Fitting an antibody to a planctomycete RNA-binding protein

How can an antibody grip a surface that mixes acidic side chains, small nonpolar patches and exposed backbone? That is the problem posed by this site on an RNA-binding protein from Planctomycetaceae, where a partner must replace the water it displaces with suitable contacts. Every structure and outcome described here is computed, not measured.

Target sequence: MPPSILTLDQFLKQQGWVATGGHAKFVIQEGEVTVNGEIDTRRGRKMRIGDLVEWNGEAATVPEGSGALPTDPPAGDPTTNS

Starting antibody variable domains: VH: QVQLVQSGAEVKKPGSSVKVSCKASGGTTKNDNISWVRQAPGQGLEWMGWIKLKNGETNYAQKFQGRVIITADESSNTAYMELNSLKSEDTAVYYCAKTLRFVDGPGADLSGYLIDIWGQGTMVTVSS VL: DIVLTQTPLSLPVSLGDQASISCRSSQSLVNSEGNTYVHWYLQKPGQSPKLLIYKVSNRASGVPDRFSGSGSGTDFTLKISRVEAEDLGVYFCSQGPEKNPITFGAGTKLELK

Co-folded model of the target and the binder:
């Protein structure tokens, strides 16, 4: 069964950028990975659908069906019941 | 957050060469691709080529093949673009830009490039 | 090379208007998984281009939700729901599938009436 919300280290493995959780931990904690343009050193960061992850000159967006959280609503988007 | 800082403006005579530098700082990886794009006054954008900073691999637009040389100094995170045999139509602002390679699956048809962060631009004026 | 044709080349607006800019490619840009590497940039007067939309419809970080992108195949559209003064400038589309040299549209100048 899938355990919980997709984390940054799990995403790097799913993307095939790293082979092991240890390698993922290392590159994340060294500040080599950005999420949405900002360095994130937390291997356990919970991912959202649409997050843009960059590492080693490559980029990928977190897809639907990956176990990630839903996309956050954009800033200034009013909540409507309609 | 990556910042790209370019060398200053240049005034050149026809037939000469120019070499523009682009230093990447604040970056998260030394494996970034750097593109060069130019814009003549009042005109659109024209991609010239890119280089991988880590290994020096290059790809040139056909229009500039044989006239442009893109190089890199990995130790300083600096890319260079040299344009030879300058003509008045080479008057333009020259931008370097961080270029990301999207990988959305196996195979080349599931990959593509995005020019993301742009340097401030370097005006090169070619006049007699 | 892939030619991107933008229309209109000049788009006069009043603040608060909706705006729509078209980009058409000379060849289909959709890949086998539906990914399309078409991007939109805004160049404000005296500034470098800045990324607005990547891969057709994804807003770059910090881009307001009044910007949206759509399209597939050969036809792509950038929409601005309510134009603000900071939105004025020249909009470029670009394409970047790995097989193609990167190319840009000629630009659309968004300007006050």
């Amino acid at each position: 069964m899938p355990p919980s919300i997709l984390t940054l280290d799990q995403f790097l493995k799913q993307q095939g950028w790293v082979a092991t959780g240890g390698h993922a931990k290392f590159v994340i904690q060294e500040g080599e990975v950005t999420v949405n343009g900002e360095i994130d050193t937390r291997r356990g960061r919970k991912m959202r659908i649409g997050d843009l992850v960059e590492w080693n000159g490559e980029a990928a967006t977190v897809p639907e069906g990956s176990g990630a959280l839903p996309t956050d609503p954009p800033a200034g988007d009013p909540t409507t019941n309609s | 957050q990556v910042q790209l800082v370019q060398s200053g403006a240049e005034v050149k005579k026809p037939g000469s060469s120019v070499k523009v530098s682009c230093k990447a700082s604040g970056g998260t990886t030394k494996n970034d691709n750097i593109s060069w794009v130019r814009q003549a006054p009042g005109q659109g954008l024209e991609w010239m080529g890119w280089i991988k900073l880590k290994n020096g691999e290059t790809n040139y637009a056909q229009k500039f093949q044989g006239r442009v040389i893109i190089t890199a100094d990995e130790s300083s995170n600096t890319a260079y673009m040299e344009l030879n045999s300058l003509k008045s139509e080479d008057t333009a602002v020259y931008y370097c830009a961080k270029t990301l390679r999207f990988v959305d699956g196996p195979g080349a048809d599931l990959s593509g490039y995005l020019i993301d962060i742009w340097g401030q631009g370097t005006m090169v004026t070619v006049s007699s | 090379d892939i030619v991107l044709t933008q229309t209109p080349l000049s788009l006069p607006v009043s603040l608060g208007d909706q705006a729509s800019i078209s980009c058409r490619s000379s060849q289909s840009l959709v890949n086998s998984e539906g990914n399309t590497y078409v991007h939109w940039y805004l160049q404000k007067p005296g500034q470098s281009p800045k990324l607005l939309i990547y891969k057709v419809s994804n807003r770059a970080s910090g881009v307001p939700d009044r910007f949206s992108g759509s399209g597939s195949g050969t036809d792509f559209t950038l929409k601005i729901s309510r134009v603000e003064a900071e939105d004025l400038g020249v909009y470029f589309c670009s394409q970047g599938p790995e097989k193609n040299p990167i190319t840009f549209g000629a630009g659309t100048k968004l300007e006050l009436k």

Residues are numbered sequentially along each chain. Each mutant is compared with the parent sequence, meaning the best design so far.

What happens with heavy-chain V103Q? This valine in the CDR-H3 loop rests against target E58, and its backbone hydrogen-bonds to target Q15 and A59. Predicted affinity holds steady, and the parent sequence stays. Glutamine keeps the backbone bonds and adds a hydrogen bond to target W17, perhaps just offsetting its lost contact with E58.

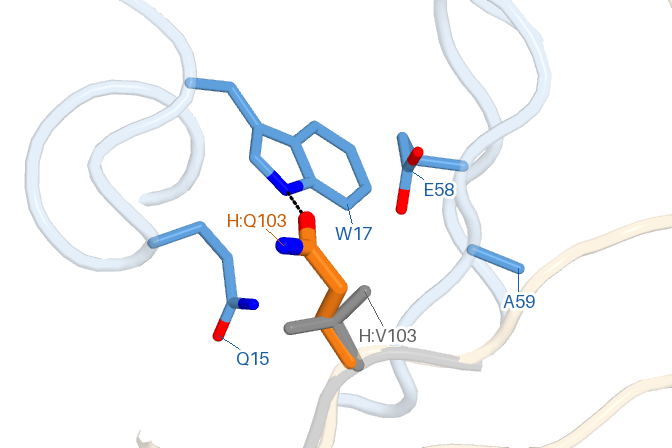
Heavy-chain V103Q beside target Q15, W17, E58 and A59, with the old side chain gray, the new one orange and target residues blue. Throughout, dashed lines are the polar contacts of just the one model drawn; the discussion ignores those that don't recur across predictions.

What about its neighbor, heavy-chain F102L, where the ring lies against target L52, A59 and A60? Predicted affinity rises, and the mutation is kept. Leucine touches only A59, but heavy-chain L100 now reaches target L52, so the smaller side chain may let the loop settle differently.

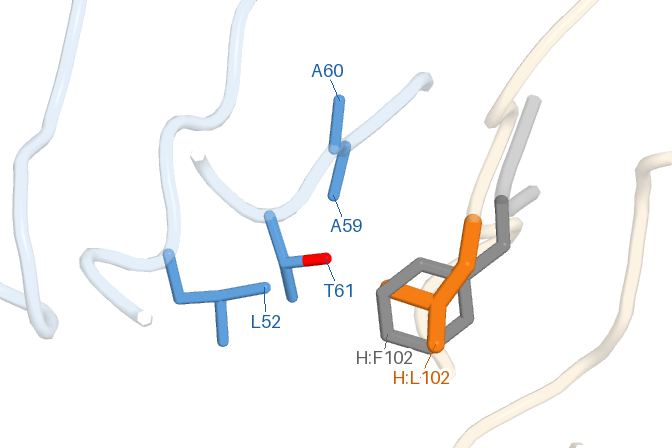
Heavy-chain F102L with target L52, A59, A60 and T61.

How does heavy-chain K98Y fare, given that the lysine forms a salt bridge with target E54? Predicted affinity falls sharply, and the mutation is dropped. The complex cannot be modelled reliably, but a bulky, neutral ring plausibly leaves E54 without its countercharge.

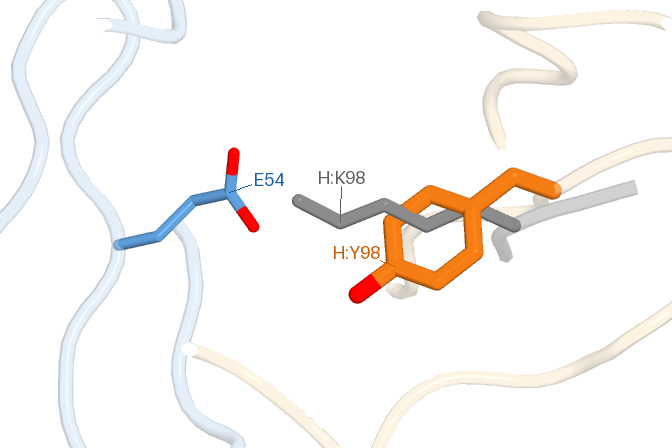
Heavy-chain K98Y with target E54.

What does light-chain K55N do in CDR-L2, where lysine touches and hydrogen-bonds to target T61? Predicted affinity hardly moves, so lysine stays. The shorter asparagine only grazes T61, suggesting that this bond contributes little.

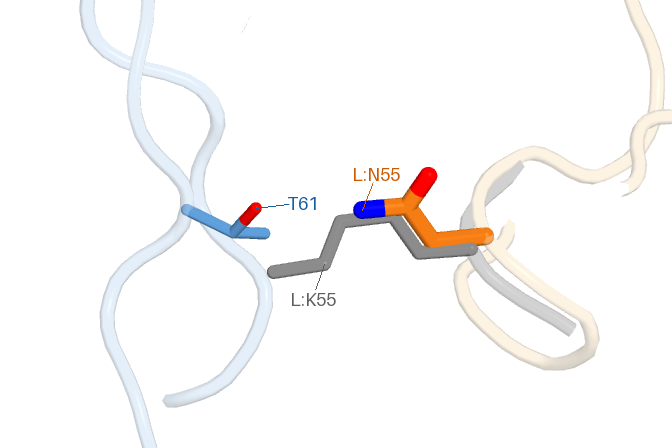
Light-chain K55N with target T61.

How does heavy-chain V103Q behave with leucine now beside it? The valine still touches target E58 and bonds through its backbone to target Q15 and A59. Predicted affinity rises, and this mutant becomes the parent sequence. Glutamine now hydrogen-bonds to both W17 and E58 of the target, although heavy-chain R101 loses its bonds to E58 and A59. The neighboring leucine may help position the amide, so a mutation's value can depend on its background.

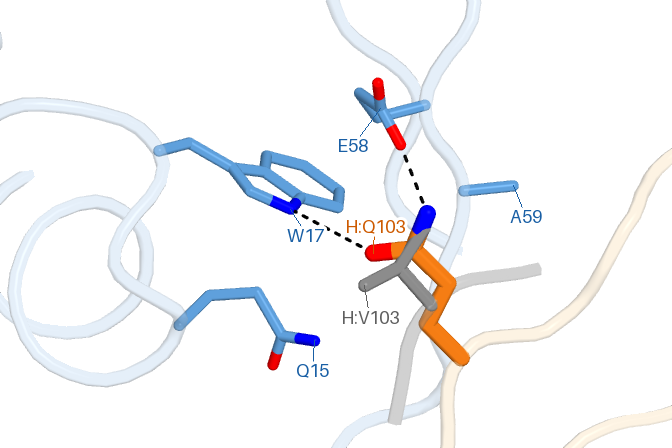
Heavy-chain V103Q with target Q15, W17, E58 and A59.

What comes of combining heavy-chain L100F with light-chain N31D and G96S? The leucine nestles against target L52, E54 and A59, while neither light-chain residue makes a lasting contact. There is a steep fall in predicted affinity, and all three are discarded. No dependable arrangement of the complex emerges, and this mutant alone cannot assign the blame.

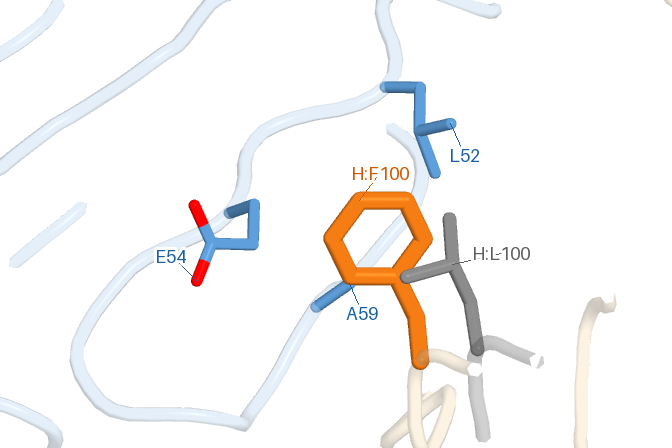
Heavy-chain L100F with target L52, E54 and A59.

What follows from heavy-chain D104A, when the aspartate hydrogen-bonds to target T61, including its backbone? Predicted affinity falls, so aspartate remains. Alanine makes no stable contact, and the backbone of heavy-chain Q103 lets go of target Q15. Other bonds form nearby but apparently do not compensate.

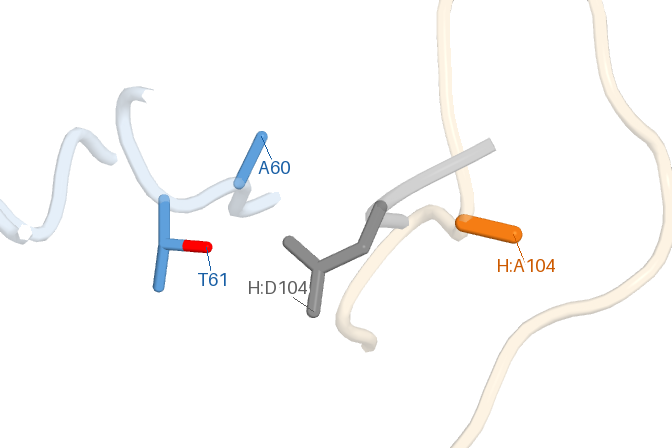
Heavy-chain D104A with target A60 and T61.

How do heavy-chain T29N, K54N and L100V act together? The first two positions, in CDR-H1 and CDR-H2, have no regular target partner, while the leucine meets target L52, E54 and A59. Predicted affinity falls a long way, and the set is rejected. Heavy-chain N29 touches target N56, but valine reaches only E54, and heavy-chain Q103 loses its bonds to target W17 and E58. Underfilling at position 100 is a plausible cause, though it is not isolated.

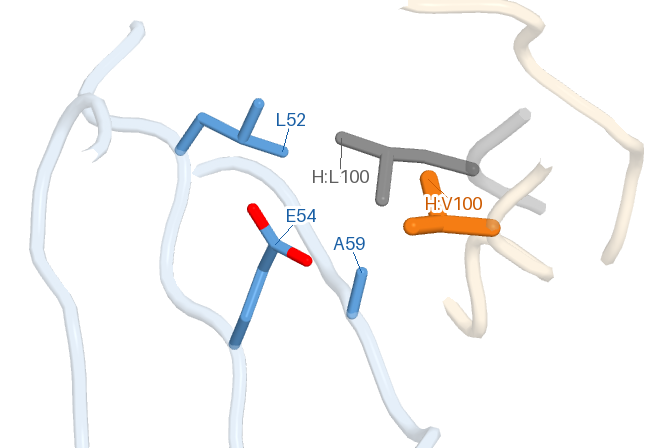
Heavy-chain L100V with target L52, E54 and A59.

What does heavy-chain L100F do alone, replacing the leucine that touches target L52, E54 and A59? Again predicted affinity falls sharply, and leucine stays. The model finds no trustworthy placement, possibly because the rigid ring is too large. This mutation would be enough to explain the earlier result with the two light-chain mutations.

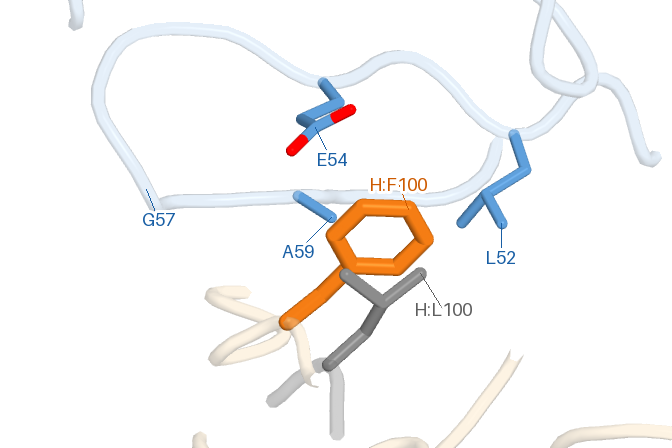
Heavy-chain L100F with target L52, E54, G57 and A59.

What about heavy-chain R101Q, where arginine now only brushes target A59? Predicted affinity is essentially unchanged, and the parent sequence stands. Glutamine makes the same faint contact, so the positive charge seems dispensable in this background.

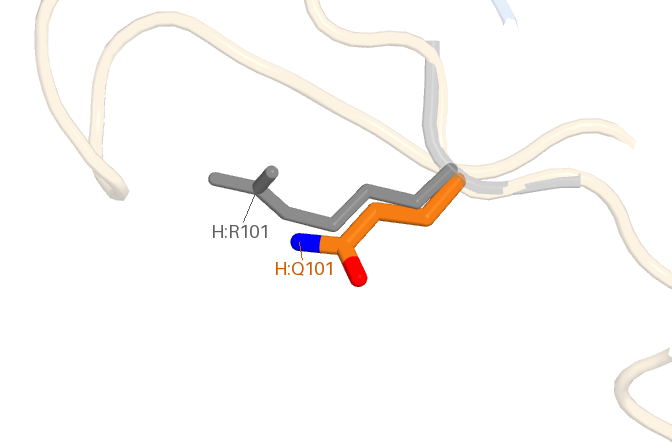
Close-up of heavy-chain R101Q, with no target residue near enough to draw.

What is the effect of heavy-chain D116Y, at an aspartate lying close to target E54? Predicted affinity rises, and tyrosine is carried forward. Its ring settles against target L52. The gain probably reflects both this nonpolar contact and relief of repulsion between the acids.

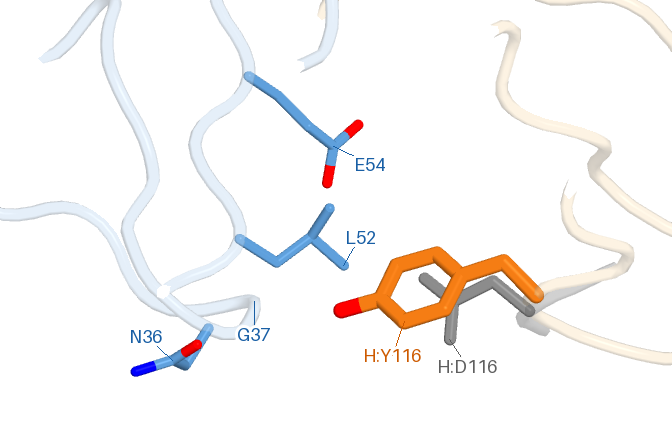
Heavy-chain D116Y with target N36, G37, L52 and E54.

How does heavy-chain L102T compare, where leucine leans on target A59? Predicted affinity falls, and the mutation is set aside. Threonine still touches A59, but heavy-chain Q103 loses its bond to target E58. Taken with the phenylalanine result, this suggests a preference for a medium-sized nonpolar side chain.

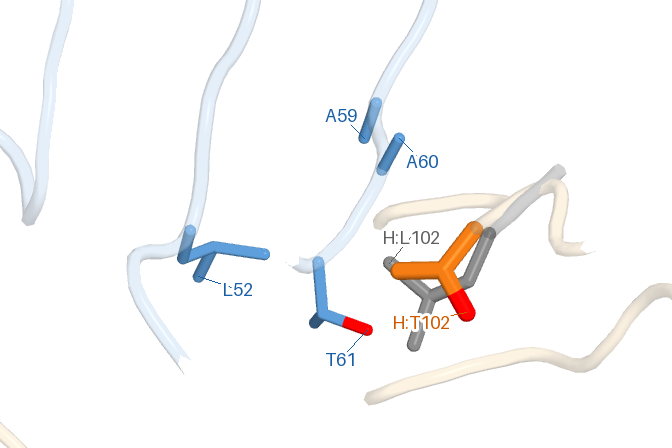
Heavy-chain L102T with target L52, A59, A60 and T61.

What happens with light-chain Y54V, in the framework? The tyrosine contacts target L52 and T61 and hydrogen-bonds to the backbone of target G50. The fall in predicted affinity is large, so tyrosine is retained. Valine scarcely reaches T61, and heavy-chain D104 also loses a bond to that residue. The ring and hydroxyl likely brace this side of the interface.

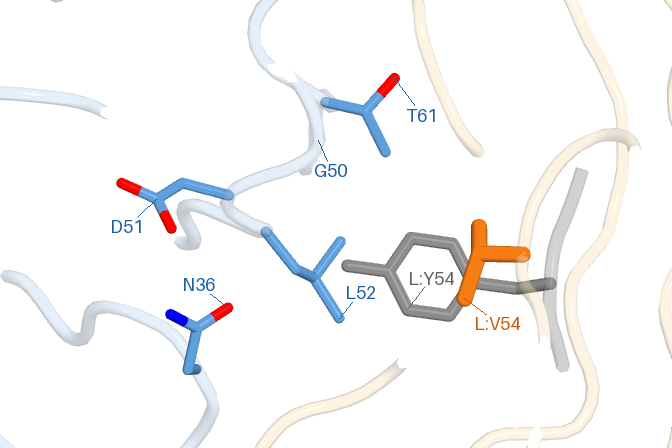
Light-chain Y54V with target N36, G50, D51, L52 and T61.

What does heavy-chain D104F make of the position that hydrogen-bonds to target T61? Predicted affinity falls, leaving the parent sequence in place. The ring finds no lasting partner. Heavy-chain P106 now touches target Q15, but the backbone of heavy-chain Q103 releases it, so added bulk seems a poor substitute for polar bonding.

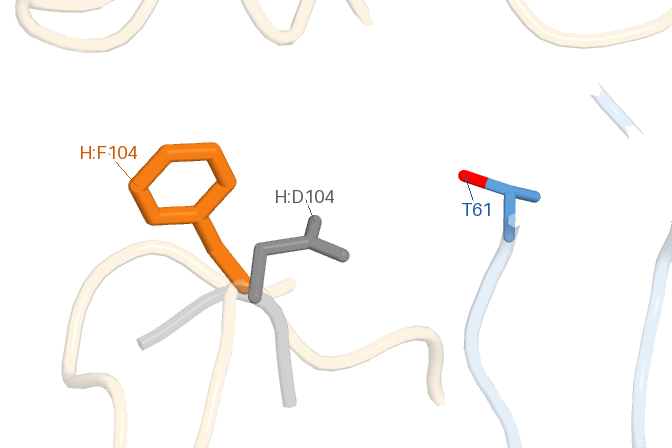
Heavy-chain D104F with target T61.

And heavy-chain D104T, which exchanges the same T61-bonding aspartate for a hydroxyl side chain? Predicted affinity falls here too, and aspartate stays. Threonine merely skims target Q15, and the same heavy-chain Q103 backbone bond disappears. Polarity alone appears insufficient without the carboxylate's charge or geometry.

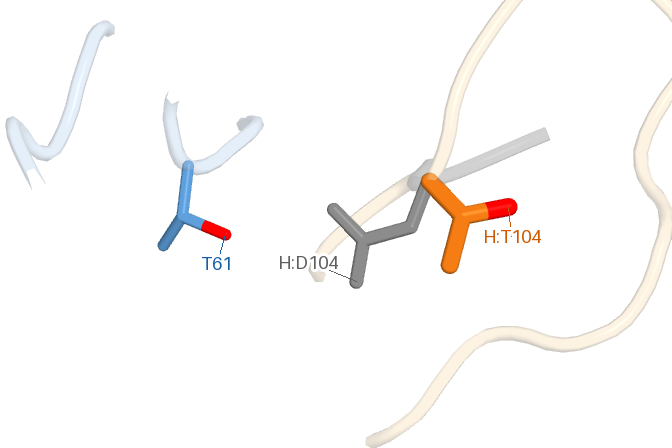
Heavy-chain D104T with target T61.

What results from heavy-chain L53A, R101Q and Y113I together? The arginine grazes target A59, while L53 in CDR-H2 and Y113 in CDR-H3 have no consistent target contact. Predicted affinity rises, and all three enter the parent sequence. The new residues engage the target no more than the old ones, although heavy-chain Q1 gains contact with target G37. The contacts do not explain the gain, and no single mutation can be credited.

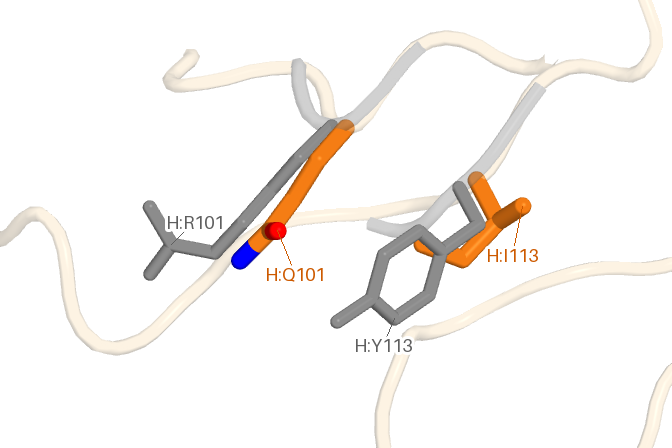
Close-up of heavy-chain R101Q and Y113I, with no target residue near enough to draw.

How does heavy-chain D104L fare in place of the aspartate bonded to target T61 and its backbone? Predicted affinity falls, and the mutation is not kept. Leucine makes only glancing contact with target Q15. Every replacement tried here loses both the bonding to T61 and the heavy-chain Q103 backbone bond to Q15, suggesting that aspartate also holds the loop in position.

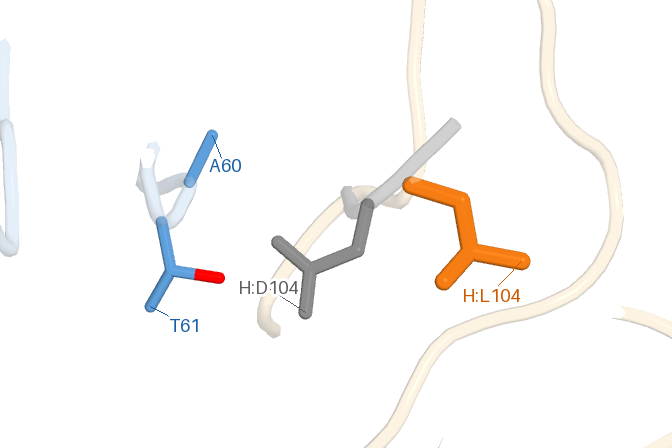
Heavy-chain D104L with target A60 and T61.

The best design overall carries heavy-chain L53A, R101Q, F102L, V103Q, Y113I and D116Y, with the light chain unchanged. Its predicted affinity is far above that of the start, and its interface is modelled with confidence.

Final sequence: VH: QVQLVQSGAEVKKPGSSVKVSCKASGGTTKNDNISWVRQAPGQGLEWMGWIKAKNGETNYAQKFQGRVIITADESSNTAYMELNSLKSEDTAVYYCAKTLQLQDGPGADLSGILIYIWGQGTMVTVSS VL: DIVLTQTPLSLPVSLGDQASISCRSSQSLVNSEGNTYVHWYLQKPGQSPKLLIYKVSNRASGVPDRFSGSGSGTDFTLKISRVEAEDLGVYFCSQGPEKNPITFGAGTKLELK

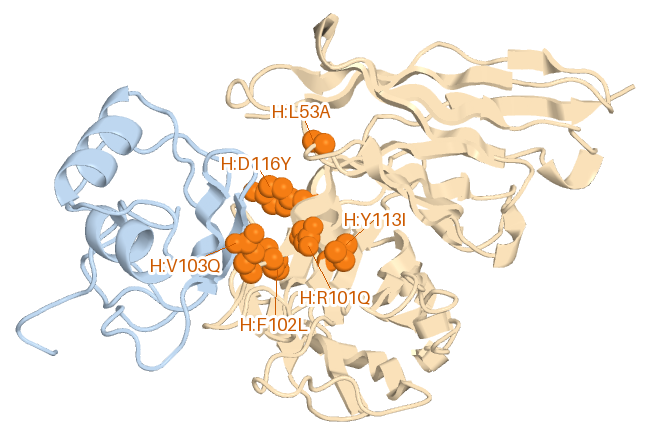
The whole final complex, with the target pale blue, the binder pale orange and side chains that differ from the start as orange spheres.

So what does this target want? The predictions favor an interface carried mainly by CDR-H3. Heavy-chain K98 supplies a positive charge for target E54, and L100 fits against target L52, E54 and A59. Heavy-chain position 102 suits leucine, with a glutamine at 103 to hydrogen-bond to target W17 and E58 and an aspartate at 104 for target T61. Tyrosines are favored at heavy-chain 116, which touches target L52 and in the final model bonds to the backbone of G37, and at light-chain 54, which reaches target G50 and T61. Heavy-chain 101 and light-chain 55 appear more forgiving.

The predictions weigh against aromatic rings at heavy-chain 98, 100 and 102, threonine at 102, replacing the aspartate at 104, and an acid at 116 beside target E54. They also disfavor trading light-chain Y54 for a short nonpolar side chain.